# Fitting a minibinder to a bacterial tRNA methyltransferase

How do you grip a surface where acids and bases sit among small greasy patches? Every polar group you cover gives up water and needs something in return. That was the problem posed by our target, a putative bacterial tRNA (cytidine(34)-2'-O)-methyltransferase.

Here is the target: MPLNIVLVEPEIPQNTGNIVRTCAATGSRLHLVRPLGFSVEDKYLKRSGLDYWNLVDITYYDSFDELREKYKDGLFYYATTKAKKTHSDVEYKDNTFIVFGKETKGLPESLLNANKEYCIRIPMVDIEAARSLNLANSVSIVVYEGLRQLKYPNMR

And here is the starting design, a helical minibinder of 64 residues: SKELENEIIDQYDYIEQQIEYIISMVEDPDSGITLEDLEQLLRALAEMIEYYIALLKQYEEENQ

This is the structural model for those sequences.
């Protein structure tokens, strides 16, 4: 049922915070691959207020390989501006994983090259100023395409 | 309010952590950080600071 969002080495805490909010609203699981550019665990445990962290199933990993081994049989898509297929050209199923890279450099080239058939891109106008989107915005766009295909399960 | 006070504390912590992260990337010769990367991180930090200032102004209004 749920989608799985993977952030590999996210650097900017506001983006991750906004993504947690999206996961809470959509029933998606969040997977964070270290190192992070910030610390969230102590704050999360100590200040449980209106922060959406409490509502989301968040798992931490010391490497992407650790996550990939845990979910060997999973369906994984890799977000990159270099993909041939758009985010809507692929089929999303229950428990699909969507992998996003760090804000500065995206996903490692070795990971993208090993998974070319599963790379996806958000279509954008072909101008220099529109070469990439904010990480949190990118996550929301792809998650809602996956949800649209799954017909918004348990959502109104 | 208590929620606003907590948010101010959290936002201050995020700003401090982001500053430390940027410094660590600049000081590490193996980080591979470019001027473009640094600009992106600094612009995000500026947005975090503007939000923090807005929270402080809201707090001042609540306590007049």

Every structure and binding outcome here was predicted by computer, and none was measured. In each round, a script made substitutions in the best design so far, which I'll call the parent, and only improvements were carried forward.

## Along the first helix

Round 1 made D10N and D13Y in the binder's first helix. Both aspartates had formed salt bridges with target R47, and D13 had another with K43. Modeling suggested that the binder gained a great deal of affinity, and this became the parent.

N10 now rested against target L50, while Y13 had no steady partner. Contacts shifted elsewhere too: binder Q11 and Y14 engaged target Q14, and binder Q17 reached F38. Shedding two charges may have let the helix settle differently, but this round couldn't apportion the credit.

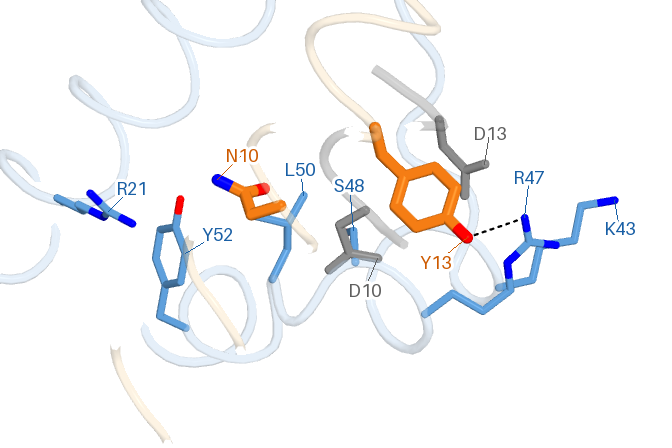
D10N and D13Y near target K43, R47 and L50, with old side chains gray, new ones orange and target residues blue. Throughout, dashed lines are the polar contacts of just the one model drawn; the discussion ignores those that don't recur across predictions.

Round 2 tried Y21F, further along that helix, where the tyrosine lay against target E11 and G37 and hydrogen-bonded to E11. Now, when it came to this substitution, predicted binding got worse. Phenylalanine kept the packing but lost the hydrogen bond, which suggested that the hydroxyl mattered.

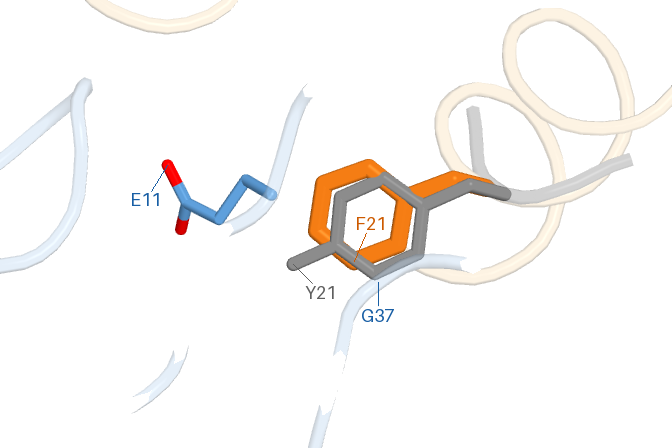
Y21F beside target E11 and G37.

## The second helix and the patch around target Q14

Round 3 brought Q40I to the second helix, replacing a glutamine that hydrogen-bonded to the backbone of target E103. Of the two, parent and variant, the better predicted binder was the variant, so it took over. Isoleucine nestled against target E103 and T104. Perhaps compact nonpolar packing was worth more here than a hydrogen bond that had to compete with water.

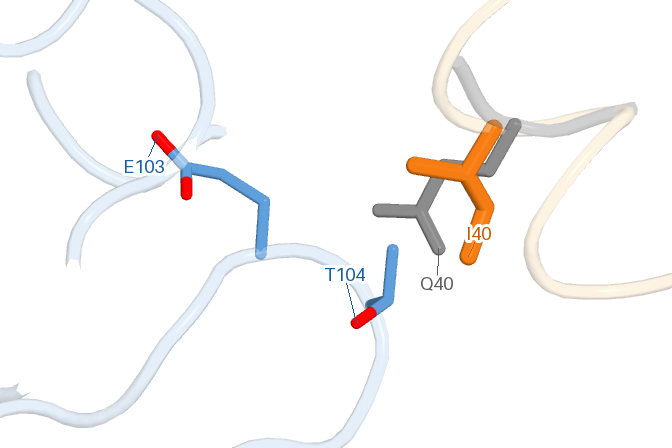
Q40I beside target E103 and T104.

Round 4 made Y51I, where the second helix's tyrosine only grazed target Q14. Note that this was expected to strengthen the complex, and it was carried forward. Isoleucine also just brushed Q14, so the contacts didn't explain the gain.

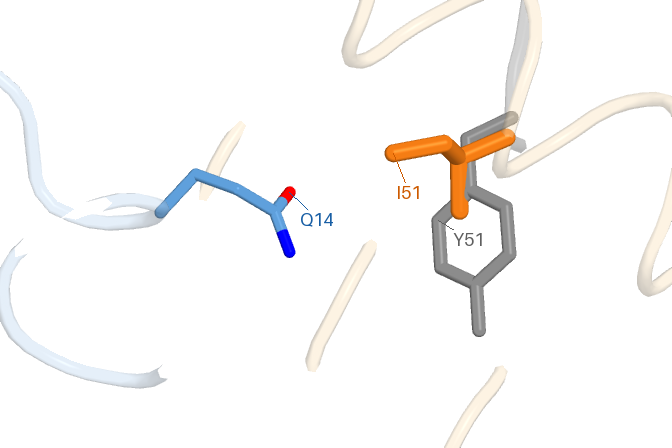
Y51I near target Q14.

Round 5 tested Q11F, replacing a first-helix glutamine that hydrogen-bonded to target Q14. Following this substitution, the binder was predicted to bind about as strongly as before, and the parent stayed. The ring leaned on Q14, binder E7 formed a salt bridge with target R21, and binder Q18 met target I12. Those gains may have offset the lost bond.

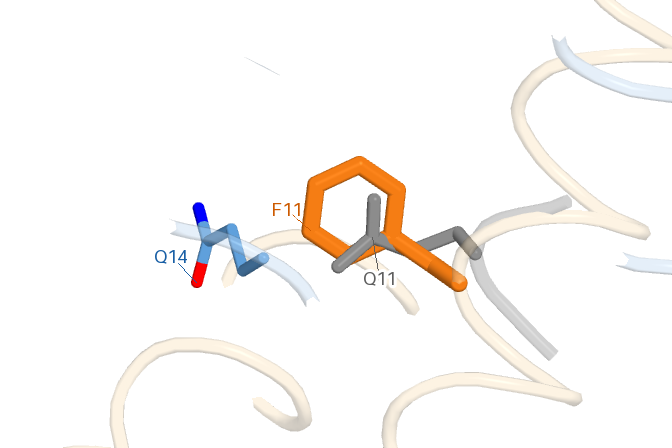
Q11F beside target Q14.

Round 6 combined Y13A and M48Q. By now, binder Y13 lay against target Y44 and hydrogen-bonded to R47, while M48, on the second helix, covered target P13 and Q14. With both included, the variant was predicted to track the parent closely, and it wasn't kept. Alanine hardly reached Y44, glutamine held only Q14, and binder Q18 picked up target I12. Apparently neither original side chain was indispensable.

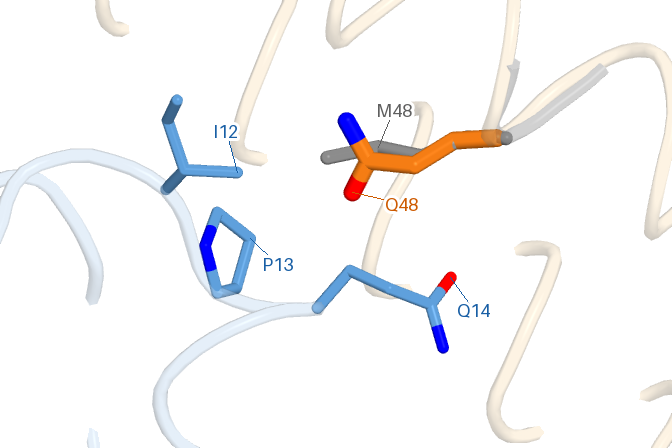
M48Q with target I12, P13 and Q14.

## Across the target's loops

Round 7 put Y21H in place of the tyrosine facing target E11 and G37. Modeling suggested that the binder lost affinity. Yet histidine kept both contacts and the hydrogen bond to E11. The contacts alone couldn't account for that; perhaps tyrosine's size and reach mattered too.

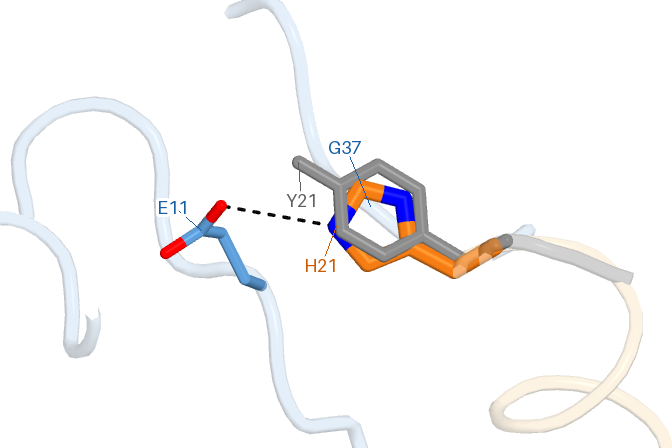
Y21H beside target E11 and G37.

Round 8 paired Q17M with I40Y. On the first helix, Q17 had touched target F38 and S39 and hydrogen-bonded to the S39 backbone; binder I40 had rested on E103. When it came to this pair, computed binding got worse. Methionine lay against target P13 and F38 without the hydrogen bond, tyrosine met I12 and E103, and binder M48 let go of P13. Either substitution could have been responsible.

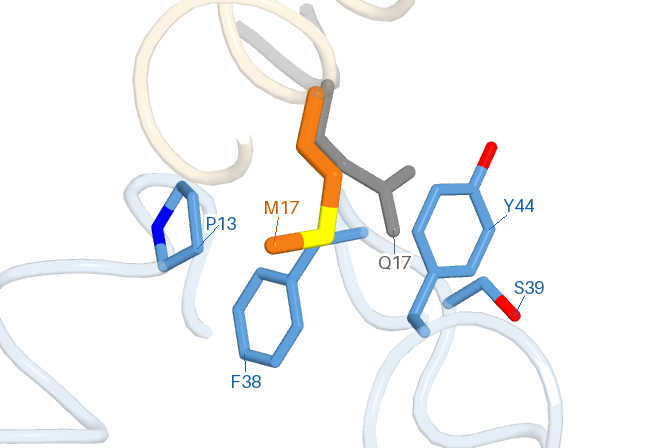
Q17M with target P13, F38, S39 and Y44.

Round 9 restored an aspartate with N10D, where asparagine sat against target S48 and L50. Between parent and variant, the better modeled binder was the parent. Aspartate left both partners and merely skimmed target Y44, probably because a charged group is costlier to strip of water. This suggested that D10N had contributed in round 1.

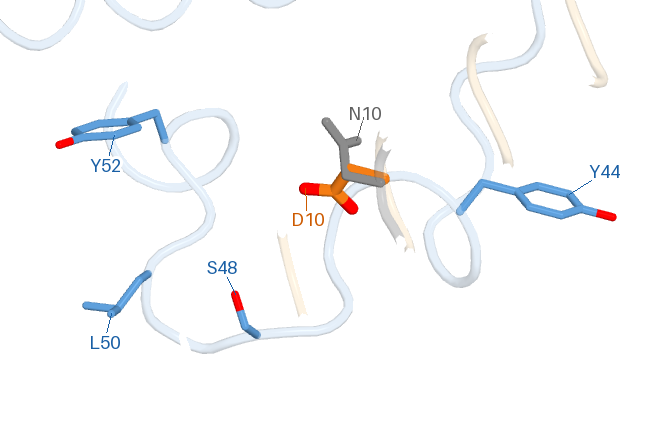
N10D near target Y44, S48, L50 and Y52.

Round 10 made Y13E and L41S. The tyrosine had contacted target Y44 and R47, and the leucine, on the second helix, had spanned target I12 and T104. The pair was expected to weaken the complex greatly. The variant couldn't be placed reliably on the target, so there were no contacts to interpret. Losing leucine's nonpolar bulk was a plausible cause, but glutamate may have contributed.

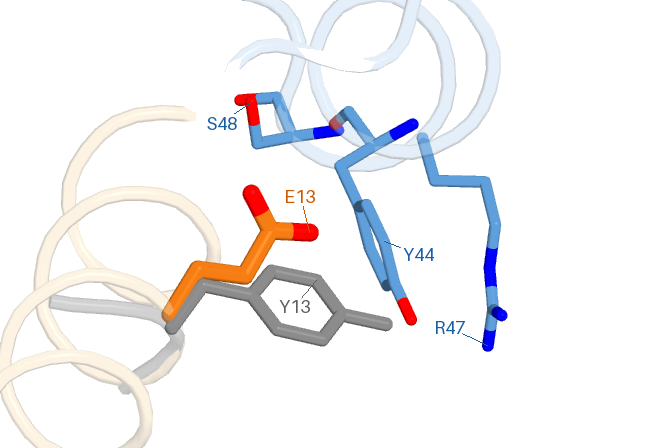
Y13E, with the variant laid onto the parent's pose, near target Y44, R47 and S48.

Round 11 joined N10D to Y14L, both on the first helix. N10 had touched target S48 and L50, and Y14 had covered P13 and Q14. Following these substitutions, the binder was predicted to bind far more weakly. Aspartate scarcely reached S48, and leucine kept only P13. The loss exceeded that from N10D alone, hinting that the broad ring was useful.

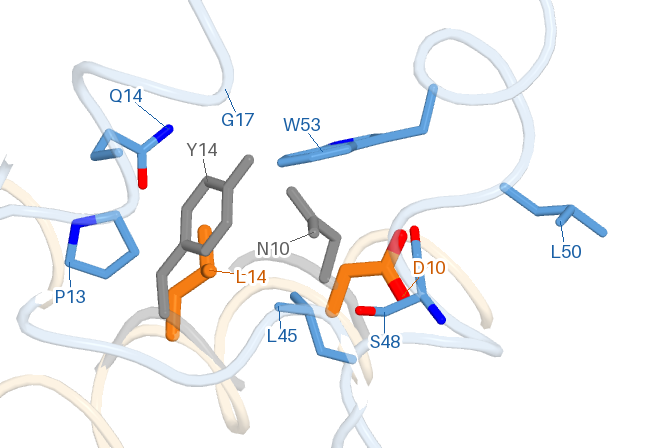
N10D and Y14L with target P13, Q14, S48 and L50.

Round 12 tried D37I on the second helix, where aspartate touched target T104 and formed a salt bridge with K105. As long as isoleucine was there, the binder was predicted to fall far short of the parent. It touched both residues but couldn't pair with lysine's charge, so the missing salt bridge was the likely cause.

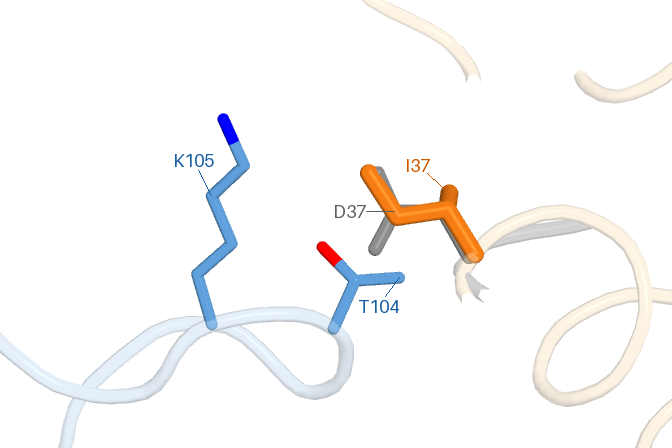
D37I beside target T104 and K105.

Round 13 combined Q17M and L35E. Q17 had contacted target F38 and S39, while L35, on the second helix, had no regular partner. Modeling suggested that the binder roughly retained its affinity, and the parent stayed. Methionine lay against target P13, F38 and S39; glutamate found no lasting contact. Packing may have compensated for the backbone hydrogen bond, which cast suspicion on I40Y in round 8.

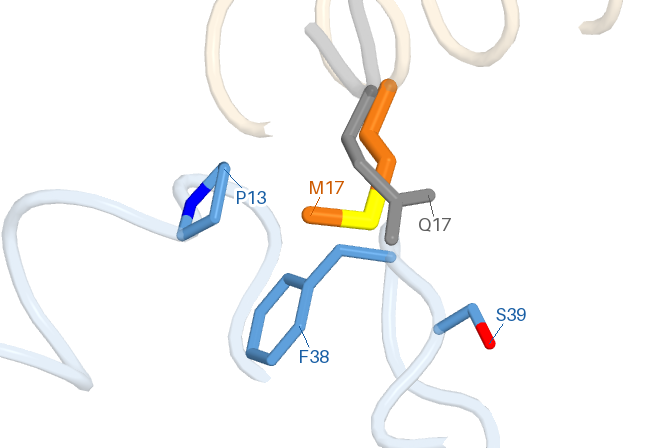
Q17M with target P13, F38 and S39.

Round 14 made Y21E, replacing the tyrosine that hydrogen-bonded to target E11 and touched G37. Here, predicted binding got much worse. Glutamate still touched both, but it brought a negative charge close to E11, and the two acids probably repelled each other.

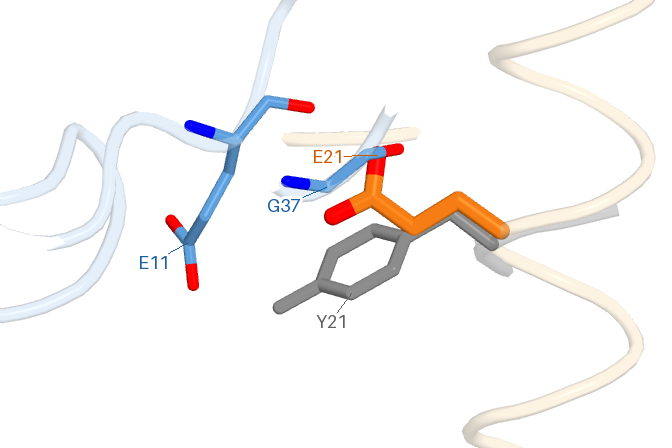
Y21E beside target E11 and G37.

Round 15 paired Q18I with Y21W. Binder Q18 had lightly brushed target E11, I12 and P13, while Y21 held E11 and G37. Of the two designs, the better predicted binder was the parent, by far. Isoleucine met I12, and tryptophan kept tyrosine's contacts, hydrogen bond included. Binder G32 gained a backbone hydrogen bond to target K105, but M48 lost target P13. The new shapes may have shifted the fit, though neither could be blamed alone.

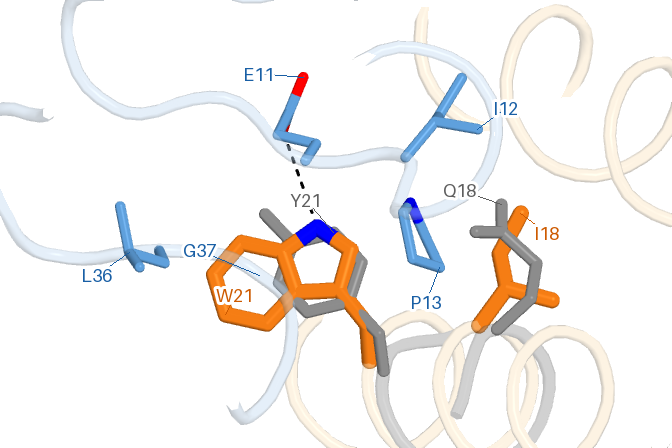
Q18I and Y21W with target E11, I12, P13 and G37.

## Around the edges of the site

Round 16 made N6E and N10D. Early in the first helix, N6 had grazed target S48 and G49, while N10 sat against S48 and L50. Note that the pair was expected to weaken the complex. Neither acid kept a steady contact, and N10D alone might have explained the loss.

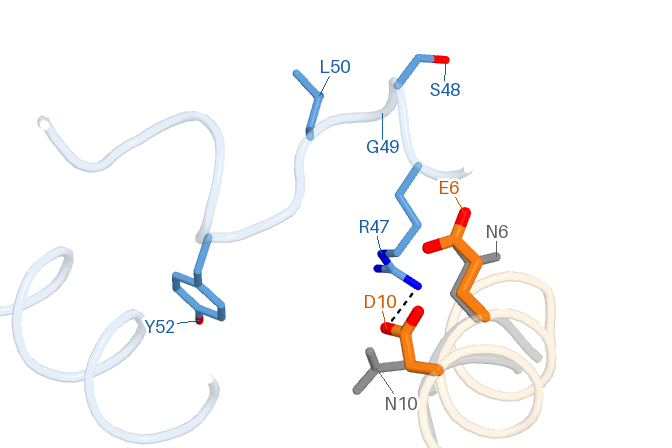
N6E and N10D near target S48, G49 and L50.

Round 17 combined G32L, in the binder's loop, with L41F. Glycine had just reached target K105, and L41 had lain against I12 and T104. Following these substitutions, the modeled binder held on more weakly. L32 had no stable partner, while F41 kept both contacts and added target E11. The ring may have been too bulky, or the loop may have needed glycine's flexibility.

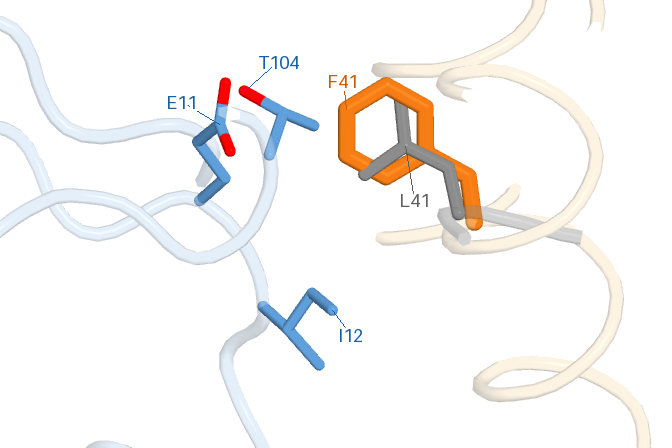
L41F with target E11, I12 and T104.

Round 18 tried E36D, shortening a second-helix glutamate that formed a salt bridge with target R131. With aspartate included, predicted binding tracked the parent closely, and the parent stayed. The shorter acid lost the bridge, so that pairing apparently contributed little.

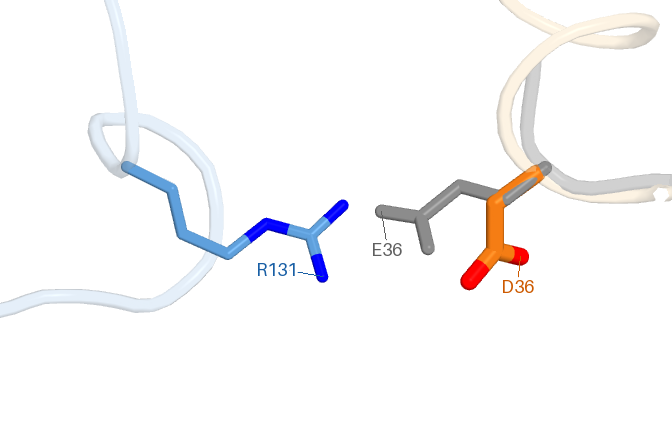
E36D near target R131.

## What this surface wants

The best design carried D10N, D13Y, Q40I and Y51I. It was predicted to bind far better than the start, with a confidently modeled interface.

Here is its sequence: SKELENEIINQYYYIEQQIEYIISMVEDPDSGITLEDLEILLRALAEMIEIYIALLKQYEEENQ

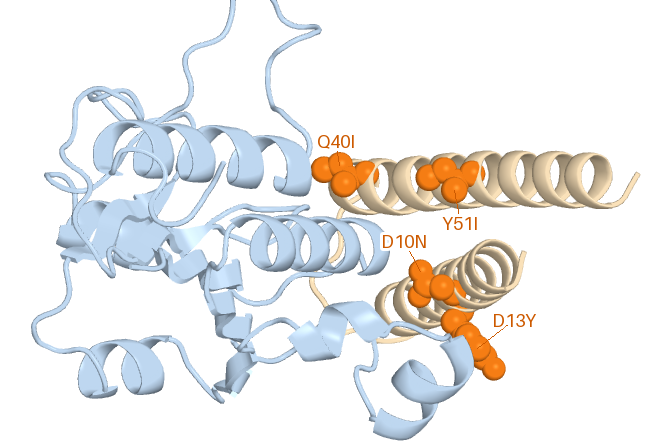
The whole final complex, with the target pale blue, the binder pale orange and the side chains changed by D10N, D13Y, Q40I and Y51I as orange spheres.

So what did the predictions favor? On the binder's first helix, they favored neutral asparagine at 10, against target S48 and L50, and tyrosine at 21, offering both ring and hydroxyl to target E11. An aromatic ring at 14, over target P13 and Q14, probably helped.

On the second helix, they favored an acid at 37 to pair with target K105, isoleucine at 40 against E103, and probably leucine at 41 across I12 and T104. Isoleucine at 51 helped for reasons that remained unclear. Binder positions 11 and 36 each tolerated a change, as did 13, 17 and 48 within certain pairs.

And what did the predictions advise against? Acids at binder positions 10 and 21, and trading the salt bridge at 37 for packing alone.